Scientist: The starting design is a 92-residue minibinder against an ECF-subfamily RNA polymerase sigma-70 factor from Micromonosporaceae.

Target: MPEQPATEAGTLRDSALDASFTGFFIRNHLDVETFLQRLEADRGMVEDVSQEAFIAIRAKWQDVQHYDDPRAYVMGAARNILRRHQARRGRTPTLFFDDLSMPEIAAPETPREAADRLAGWIQLLPPRMGEVMSLTHDGVPDRTIARLLGISHNTVREYKVEGRRKLLQLAQDDGFVVPAGRRRK

Starting design: DDDDDEDDDLETRIFRAIYRMAKLAQQFPGEVSRELVEIIKRIVDYFNPGDIRNMRRLAAELAEAVEEVDPGESAELRRQIEKLRRLLDEAD

Predicted structure:
């Protein structure tokens, strides 16, 4: 005889979802910076944009905590803020340090080095495609990407197909591709 | 380092210090990171209502906690903590 769930089903560790802004901030601010770094080489601007995004989200936390994907919302807000900063900068020359060191292929790559390399490749894509590929890399669903960027779901899919092709080619040109399907060995 | 932007309001400068402290604290290994981050979480809780007194008390607690960390490895974190304390004194 199957038993009905207990009447206290709503009391499972709901605090584990961490509805507080503080927990959300701690868990996500570095990931938001990593997302922005794929779209902007100026580390100071990336930090400033991320700070501005979290200040804005804190002001709206009563609403944002109930959205389907608060993390994706913050990434979208941060992207919009970034675009405003980039537009205000205009054609400012990167005189200080656009330091894209060409890595020598030697020791195993650290996670930070891999993230920097991906950011460099994404920055070479057309801007909207780069945004789609960066959001996809962070696990944002296609439908959410479409909403955040104001484009159709089909357009997101097209950008993903073409973006994946372009990133693969860039990686192959730099000698960093690991085949997904092993043919031997 | 004292690279504060003179054009930013005090609230923005305070949050910038908090943001940088959180970033730096998360780079320490395991138990050290958790202890420092826990105090920073409490500072963030008081930031939005602007509870300067509690933020000052917690910033002092954070300064004490970082004394148990190697001075060389925590130098930048210590600088940000002192910057936060100065900003909170200015806000009070």
């Amino acid at each position: 005889m199957p038993e009905q769930p207990a009447t206290e089903a709503g009391t499972l560790r709901d605090s584990a979802l961490d509805a507080s802004f503080t927990g959300f901030f701690i868990r996500n601010h570095l990931d938001v910076e990593t997302f922005l770094q794929r779209l902007e080489a100026d580390r100071g601007m990336v930090e400033d944009v991320s700070q501005e995004a979290f200040i804005a989200i804190r002001a709206k936390w009563q609403d944002v905590q109930h959205y389907d994907d608060p993390r994706a919302y913050v990434m979208g807000a941060a992207r919009n803020i970034l675009r405003r900063h980039q537009a205000r900068r205009g054609r400012t020359p990167t005189l200080f340090f656009d330091d894209l060191s060409m890595p020598e292929i030697a020791a195993p790559e650290t996670p930070r080095e891999a993230a920097d390399r991906l950011a460099g490749w994404i920055q070479l894509l057309p801007p909207r495609m780069g945004e789609v590929m960066s959001l996809t890399h962070d696990g944002v669903p296609d439908r959410t990407i479409a909403r955040l960027l104001g484009i159709s779901h089909n357009t997101v899919r097209e950008y993903k197909v073409e973006g994946r092709r372009k990133l693969l080619q860039l990686a192959q040109d730099d000698g960093f591709v690991v085949p997904a399907g092993r043919r031997r060995k | 380092d004292d690279d504060d932007d003179e054009d930013d309001d005090l609230e923005t400068r305070i949050f910038r210090a908090i943001y940088r402290m959180a970033k730096l604290a998360q780079q320490f290994p395991g138990e050290v990171s958790r202890e420092l981050v826990e105090i920073i979480k409490r500072i963030v809780d008081y930031f939005n209502p602007g509870d300067i007194r509690n933020m000052r008390r917690l910033a002092a607690e954070l300064a004490e906690a970082v004394e148990e960390v190697d001075p060389g490895e925590s130098a930048e974190l210590r600088r940000q903590i002192e910057k936060l304390r100065r900003l909170l004194d200015e806000a009070d």

How does it sit?

Colleague: Its first two helices lie against a helical patch. In helix 1, Phe15 and Tyr19 both touch target Phe25, while Arg20 and Lys23 pair with target glutamates. Helix 2 meets target Phe21, Thr22, Phe25, Ile26 and Arg58. All the structures and outcomes here are computed predictions, plausible but unverified by measurement.

Scientist: The first trial makes Phe15Trp, Lys23Ile and Lys41Gln in the binder. Phe15 touches target Phe25, Phe54 and Ile55; Lys23 meets target Leu30 and Glu33; Lys41 rests on target Thr22 and Ile26. Can this variant out-bind the start?

Colleague: No, it is predicted to fall far short, with no reliable placement. Tryptophan may crowd the hydrophobic patch, and isoleucine cannot keep the salt bridge to target Glu33, but no edit can be singled out.

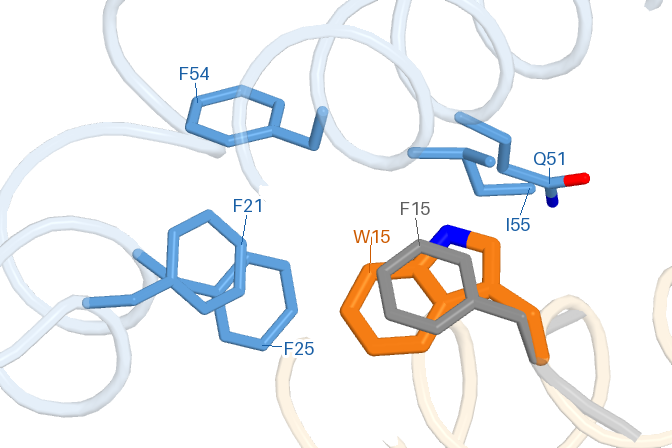
Phe15Trp is laid onto the earlier pose near target Phe25, Phe54 and Ile55, with the old side chain gray, the new one orange and target residues blue. Dashes in these pictures mark polar contacts in a single prediction; the text follows the consensus of the predictions, so the two can differ.

Scientist: Next come Phe15Tyr, Ala22Ser and Val37Leu. Like Phe15, Ala22 touches target Phe25, while Val37 meets target Ile26. Is this a gain, a loss or neutral for binding?

Colleague: A large predicted loss, without a dependable pose. The new hydroxyls may be costly to bury against nonpolar side chains, or leucine may fit poorly.

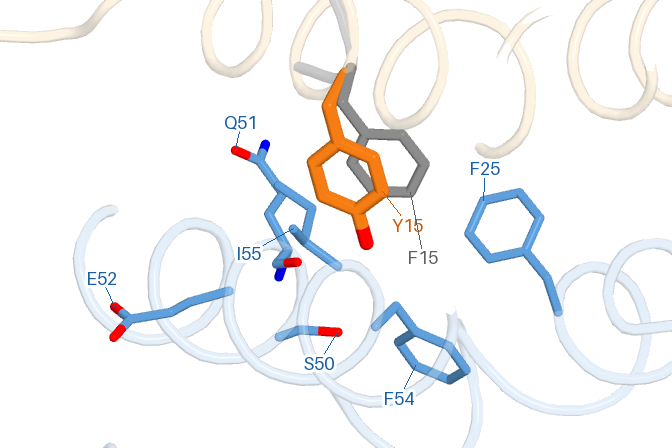
Phe15Tyr is laid onto the earlier pose near target Phe25, Phe54 and Ile55.

Scientist: On helix 2, Val44 touches target Phe21, Thr22 and Phe25; Asp45 hydrogen-bonds to target Thr22 and, through its backbone, target Arg58; Asn48 lies against that arginine. Are Val44Leu, Asp45Gln and Asn48Leu tolerated without loss of affinity?

Colleague: Yes, and predicted affinity even improves, so all three are carried forward. Leu44 touches target Thr22 and Phe25, and Gln45 meets target Ala19 and Thr22. Leu48 spans target Asp18, Phe21 and Arg58, with a backbone hydrogen bond to the arginine. Broader nonpolar coverage may outweigh losing Asp45's hydrogen bonds and Ala22's contact, though the credit belongs to the set.

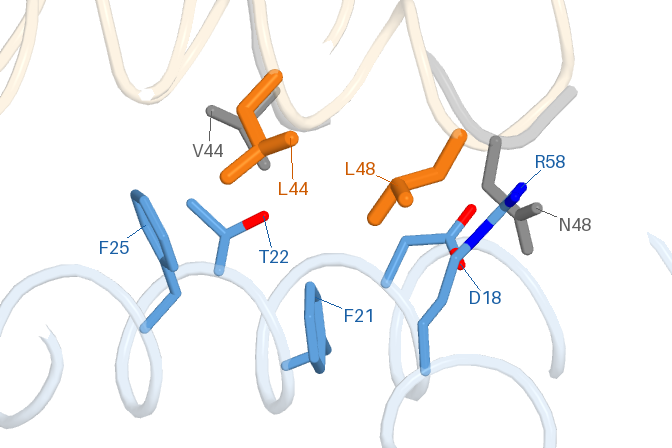
Val44Leu and Asn48Leu appear near target Phe21, Phe25 and Arg58, with the old binder laid onto the new pose.

Scientist: Arg16, in helix 1, touches and hydrogen-bonds to target Gln51. If the best design so far acquires Arg16Lys, which way would binding move?

Colleague: Upward, the model suggests, and the edit is kept. Lys16 still rests against target Gln51, without the hydrogen bond. Phe15 loses contact with target Gln51, and Tyr19 with target Glu47. These contacts don't explain the gain.

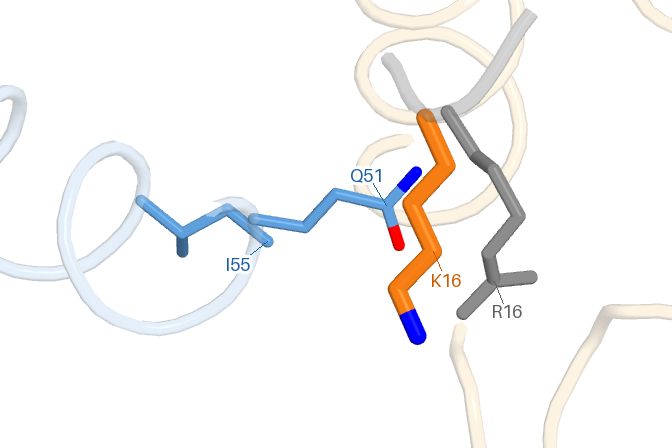
Arg16Lys is shown beside target Gln51 and Ile55.

Scientist: Lys23 now forms salt bridges with target Glu33 and Glu47. Lys41 still meets target Thr22 and Ile26, and the binder's Phe47 lies against target Arg58. What do Lys23Asp, Lys41Arg and Phe47Arg do to binding?

Colleague: They severely impair predicted binding, and no convincing complex emerges. Repulsion is a plausible cause, since Asp23 would face glutamates and Arg47 another arginine, but the effects aren't separated.

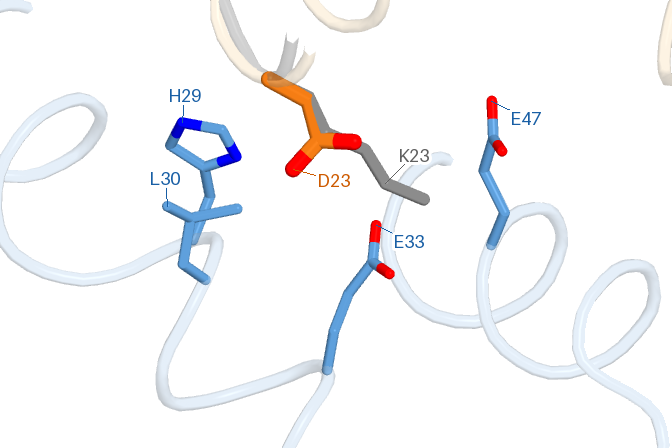
Lys23Asp is laid onto the earlier pose near target Leu30, Glu33 and Glu47.

Scientist: Take Lys16Met, Tyr19Ala and Leu44Thr. Lys16 touches target Gln51, and Leu44 target Thr22 and Phe25. Tyr19 nestles among target Phe25, His29 and Gln51, hydrogen-bonding to target Glu33 and Ser50. Is this variant worth pursuing?

Colleague: No, it is expected to bind far worse, and its placement is uncertain. Alanine removes the ring and its hydrogen bonds, while threonine offers less nonpolar surface than leucine. Any of the three edits could contribute.

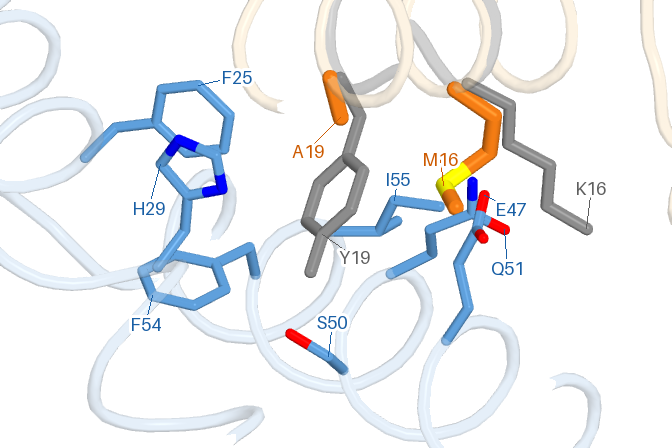
Tyr19Ala and Lys16Met are laid onto the earlier pose near target Phe25, Ser50 and Gln51.

Scientist: Gln26 hydrogen-bonds to target His29 and touches target Leu30. Lys41 lies across target Thr22 and Ile26, and Glu82, in helix 4, has no lasting contact. Can a variant with Gln26Ser, Lys41Ala and Glu82Arg out-bind the best design so far?

Colleague: No, it ties in the predictions and isn't kept. Ser26 only grazes its neighbors, Ala41 retains target Ile26, and Arg82 remains unengaged. Gln45 gains target Ala19, while Tyr19 loses target His29 and Lys23 loses target Leu30. The long side chains at binder positions 26 and 41 seem dispensable.

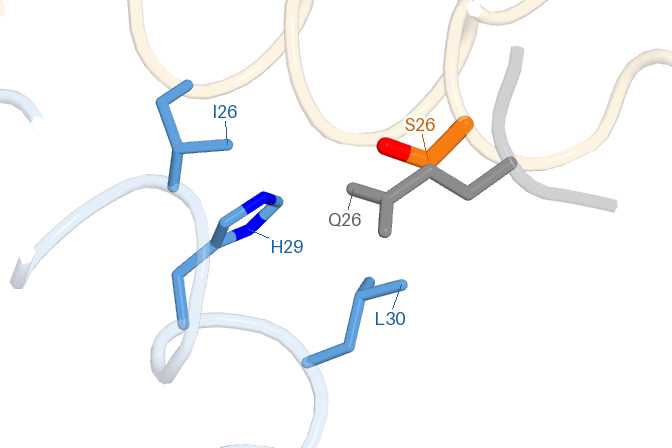
Gln26Ser is shown with target Ile26, His29 and Leu30.

Scientist: Pro49, in a binder loop, just brushes target Asp18. How would you label Pro49Ala for binding: gain, loss or neutral?

Colleague: Neutral, as modelled, so proline stays. Alanine makes the same glancing contact, suggesting that the proline ring adds little.

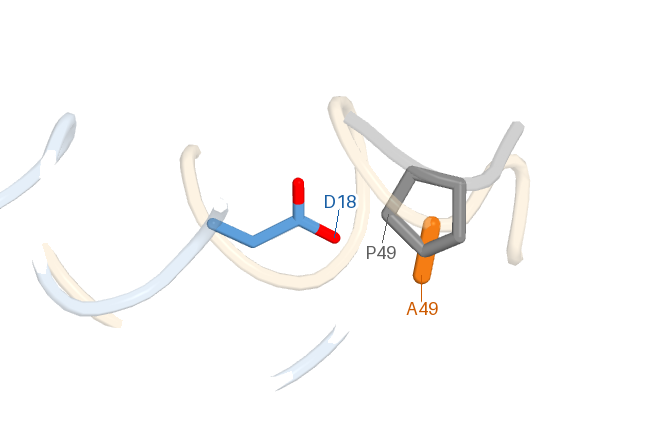
Pro49Ala is shown beside target Asp18.

Scientist: Tyr19 bonds to target Glu33 and Ser50, Arg20 pairs with target Glu47, and the binder's Phe47 meets target Arg58. Are Tyr19His, Arg20Asn and Phe47Asp tolerated without loss of affinity?

Colleague: No, predicted affinity drops sharply, leaving no trustworthy pose. Histidine may not reach tyrosine's partners, asparagine gives up a salt bridge, and aspartate removes an aromatic face. Their shares are unknown.

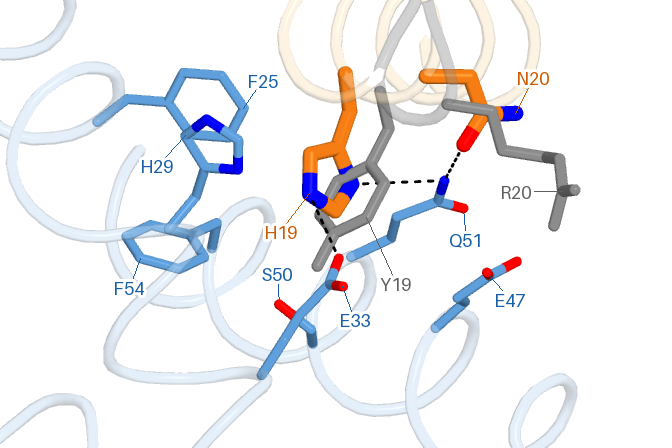
Tyr19His and Arg20Asn are shown near target Glu33, Glu47 and Ser50.

Scientist: Asp9 sits in a binder loop without persistent target contact. With Asp9Pro, which way would binding move?

Colleague: Probably nowhere; the prediction stays flat and the edit is left behind. Proline doesn't engage the target either, which may be why the lost charge and stiffer backbone matter little.

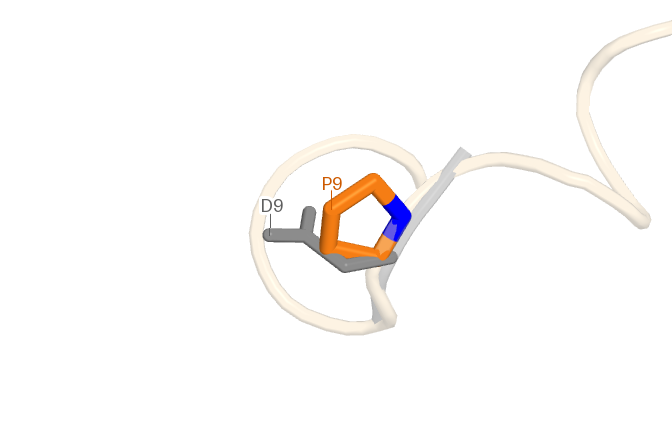
Asp9Pro is shown with no target residue close enough to draw.

Scientist: Phe15 rests against target Phe25, Phe54 and Ile55. Explain what Phe15Val alone does to binding.

Colleague: It greatly impairs computed binding, and the binder finds no clear position. Valine is hydrophobic but probably too short to fill this patch. The tryptophan and tyrosine variants also fare badly, consistent with a specific fit for phenylalanine, although they carry other edits.

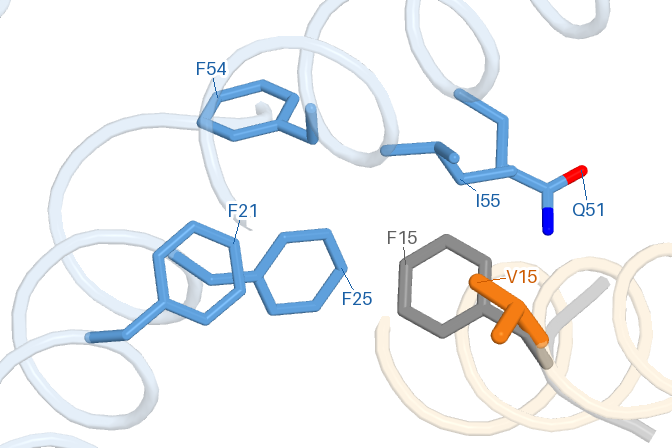
Phe15Val is shown among target Phe25, Phe54 and Ile55.

Scientist: Tyr19 holds its ring against target Phe25 and bonds to target Glu33 and Ser50. Is Tyr19Arg worth pursuing for binding?

Colleague: No, it is predicted to bind much worse, with no credible pose. Arginine could in principle pair with target Glu33, but apparently that cannot replace a rigid ring tipped with a hydroxyl.

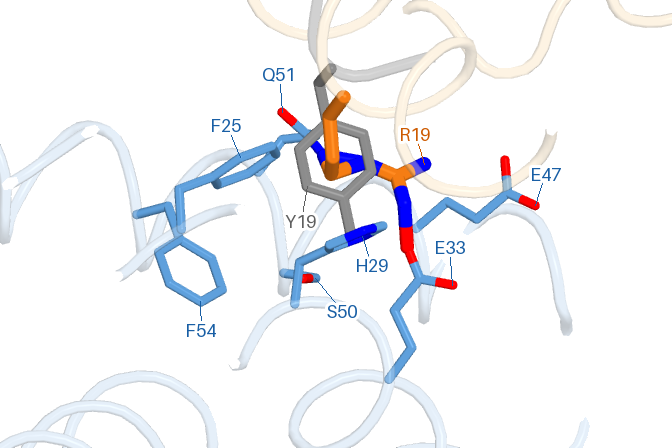
Tyr19Arg is shown near target Phe25, Glu33 and Ser50.

Scientist: Can Tyr19Lys, replacing that same ring and its hydrogen bonds, out-bind the best design so far?

Colleague: No, it falls far short in the model, again without a settled placement. Every replacement tried here loses tyrosine's combination of aromatic packing and hydrogen-bonding reach, which is probably what the site needs.

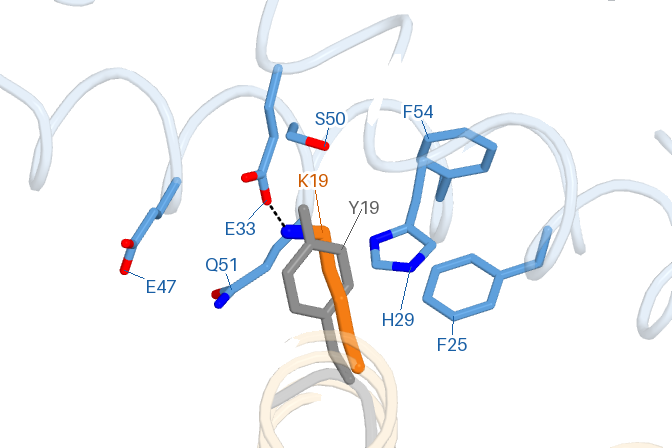
Tyr19Lys is shown near target His29, Glu33 and Ser50.

Scientist: Tyr46, on helix 2, makes no consistent target contact. Is Tyr46Leu a gain, a loss or neutral for binding?

Colleague: Neutral by prediction, and it isn't adopted. Leu46 also stays out of the interface, which likely explains the tolerance, though neighboring Gln45 picks up target Ala19.

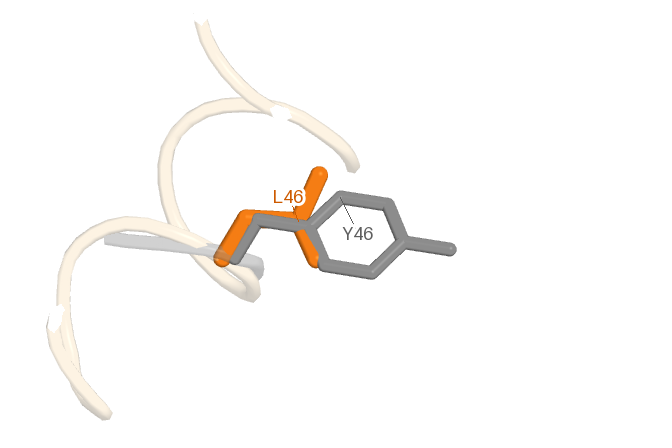
Tyr46Leu is shown with no target residue near enough to draw.

Scientist: Ala22 touches target Phe25, Gln45 meets target Thr22, and Pro49 skims target Asp18. Are Ala22Gln, Gln45Ser and Pro49Tyr tolerated without loss of affinity?

Colleague: No, much of the predicted affinity is lost. Gln22 reaches target Phe25, Ile26 and His29, and Tyr49 touches target Leu12, Ser15 and Asp18, hydrogen-bonding to the serine. However, Ser45 hardly reaches target Thr22, Lys23 loses target Leu30, and Val37 loses target Ile26. Perhaps the larger Gln22 wedges the surfaces apart, though this trial doesn't isolate it. New contacts need not make a better interface.

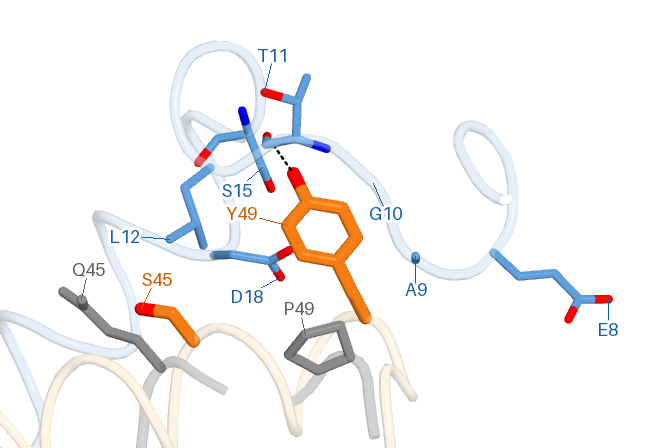
Pro49Tyr and Gln45Ser are shown with target Leu12, Ser15 and Asp18.

Scientist: Which design is best overall?

Colleague: The one carrying Arg16Lys, Val44Leu, Asp45Gln and Asn48Leu. It is predicted to bind far better than the start, and its confidently modelled interface also includes a salt bridge from binder Glu11 to target Arg58.

Final design: DDDDDEDDDLETRIFKAIYRMAKLAQQFPGEVSRELVEIIKRILQYFLPGDIRNMRRLAAELAEAVEEVDPGESAELRRQIEKLRRLLDEAD

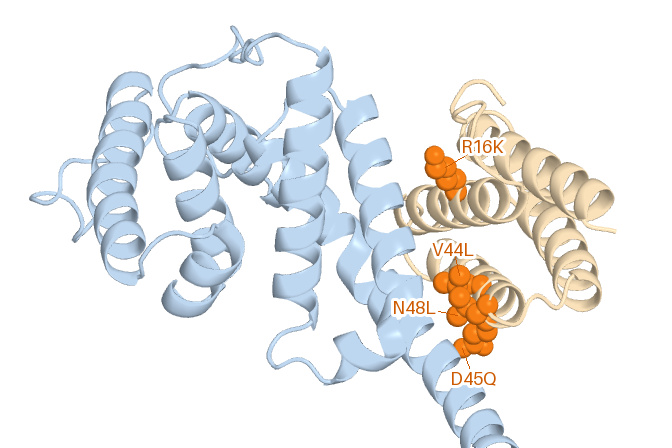
The final complex shows the target in pale blue and the binder in pale orange, with side chains that differ from the start as orange spheres.

Scientist: What does this target want from a binder?

Colleague: The predictions most clearly favor Phe15 against the target's hydrophobic patch and Tyr19 bonding to target Glu33 and Ser50. They also prefer lysine to arginine at binder position 16. Evidence from grouped edits supports positive side chains at binder positions 20 and 23, facing the target's glutamates, and a helix 2 surface of Leu44, Gln45, Phe47 and Leu48.

Edits away from the interface bring no predicted benefit. The predictions argue against shrinking Phe15 or replacing Tyr19 and, more tentatively, against enlarging Ala22 or setting like charges opposite target Glu33, Glu47 and Arg58.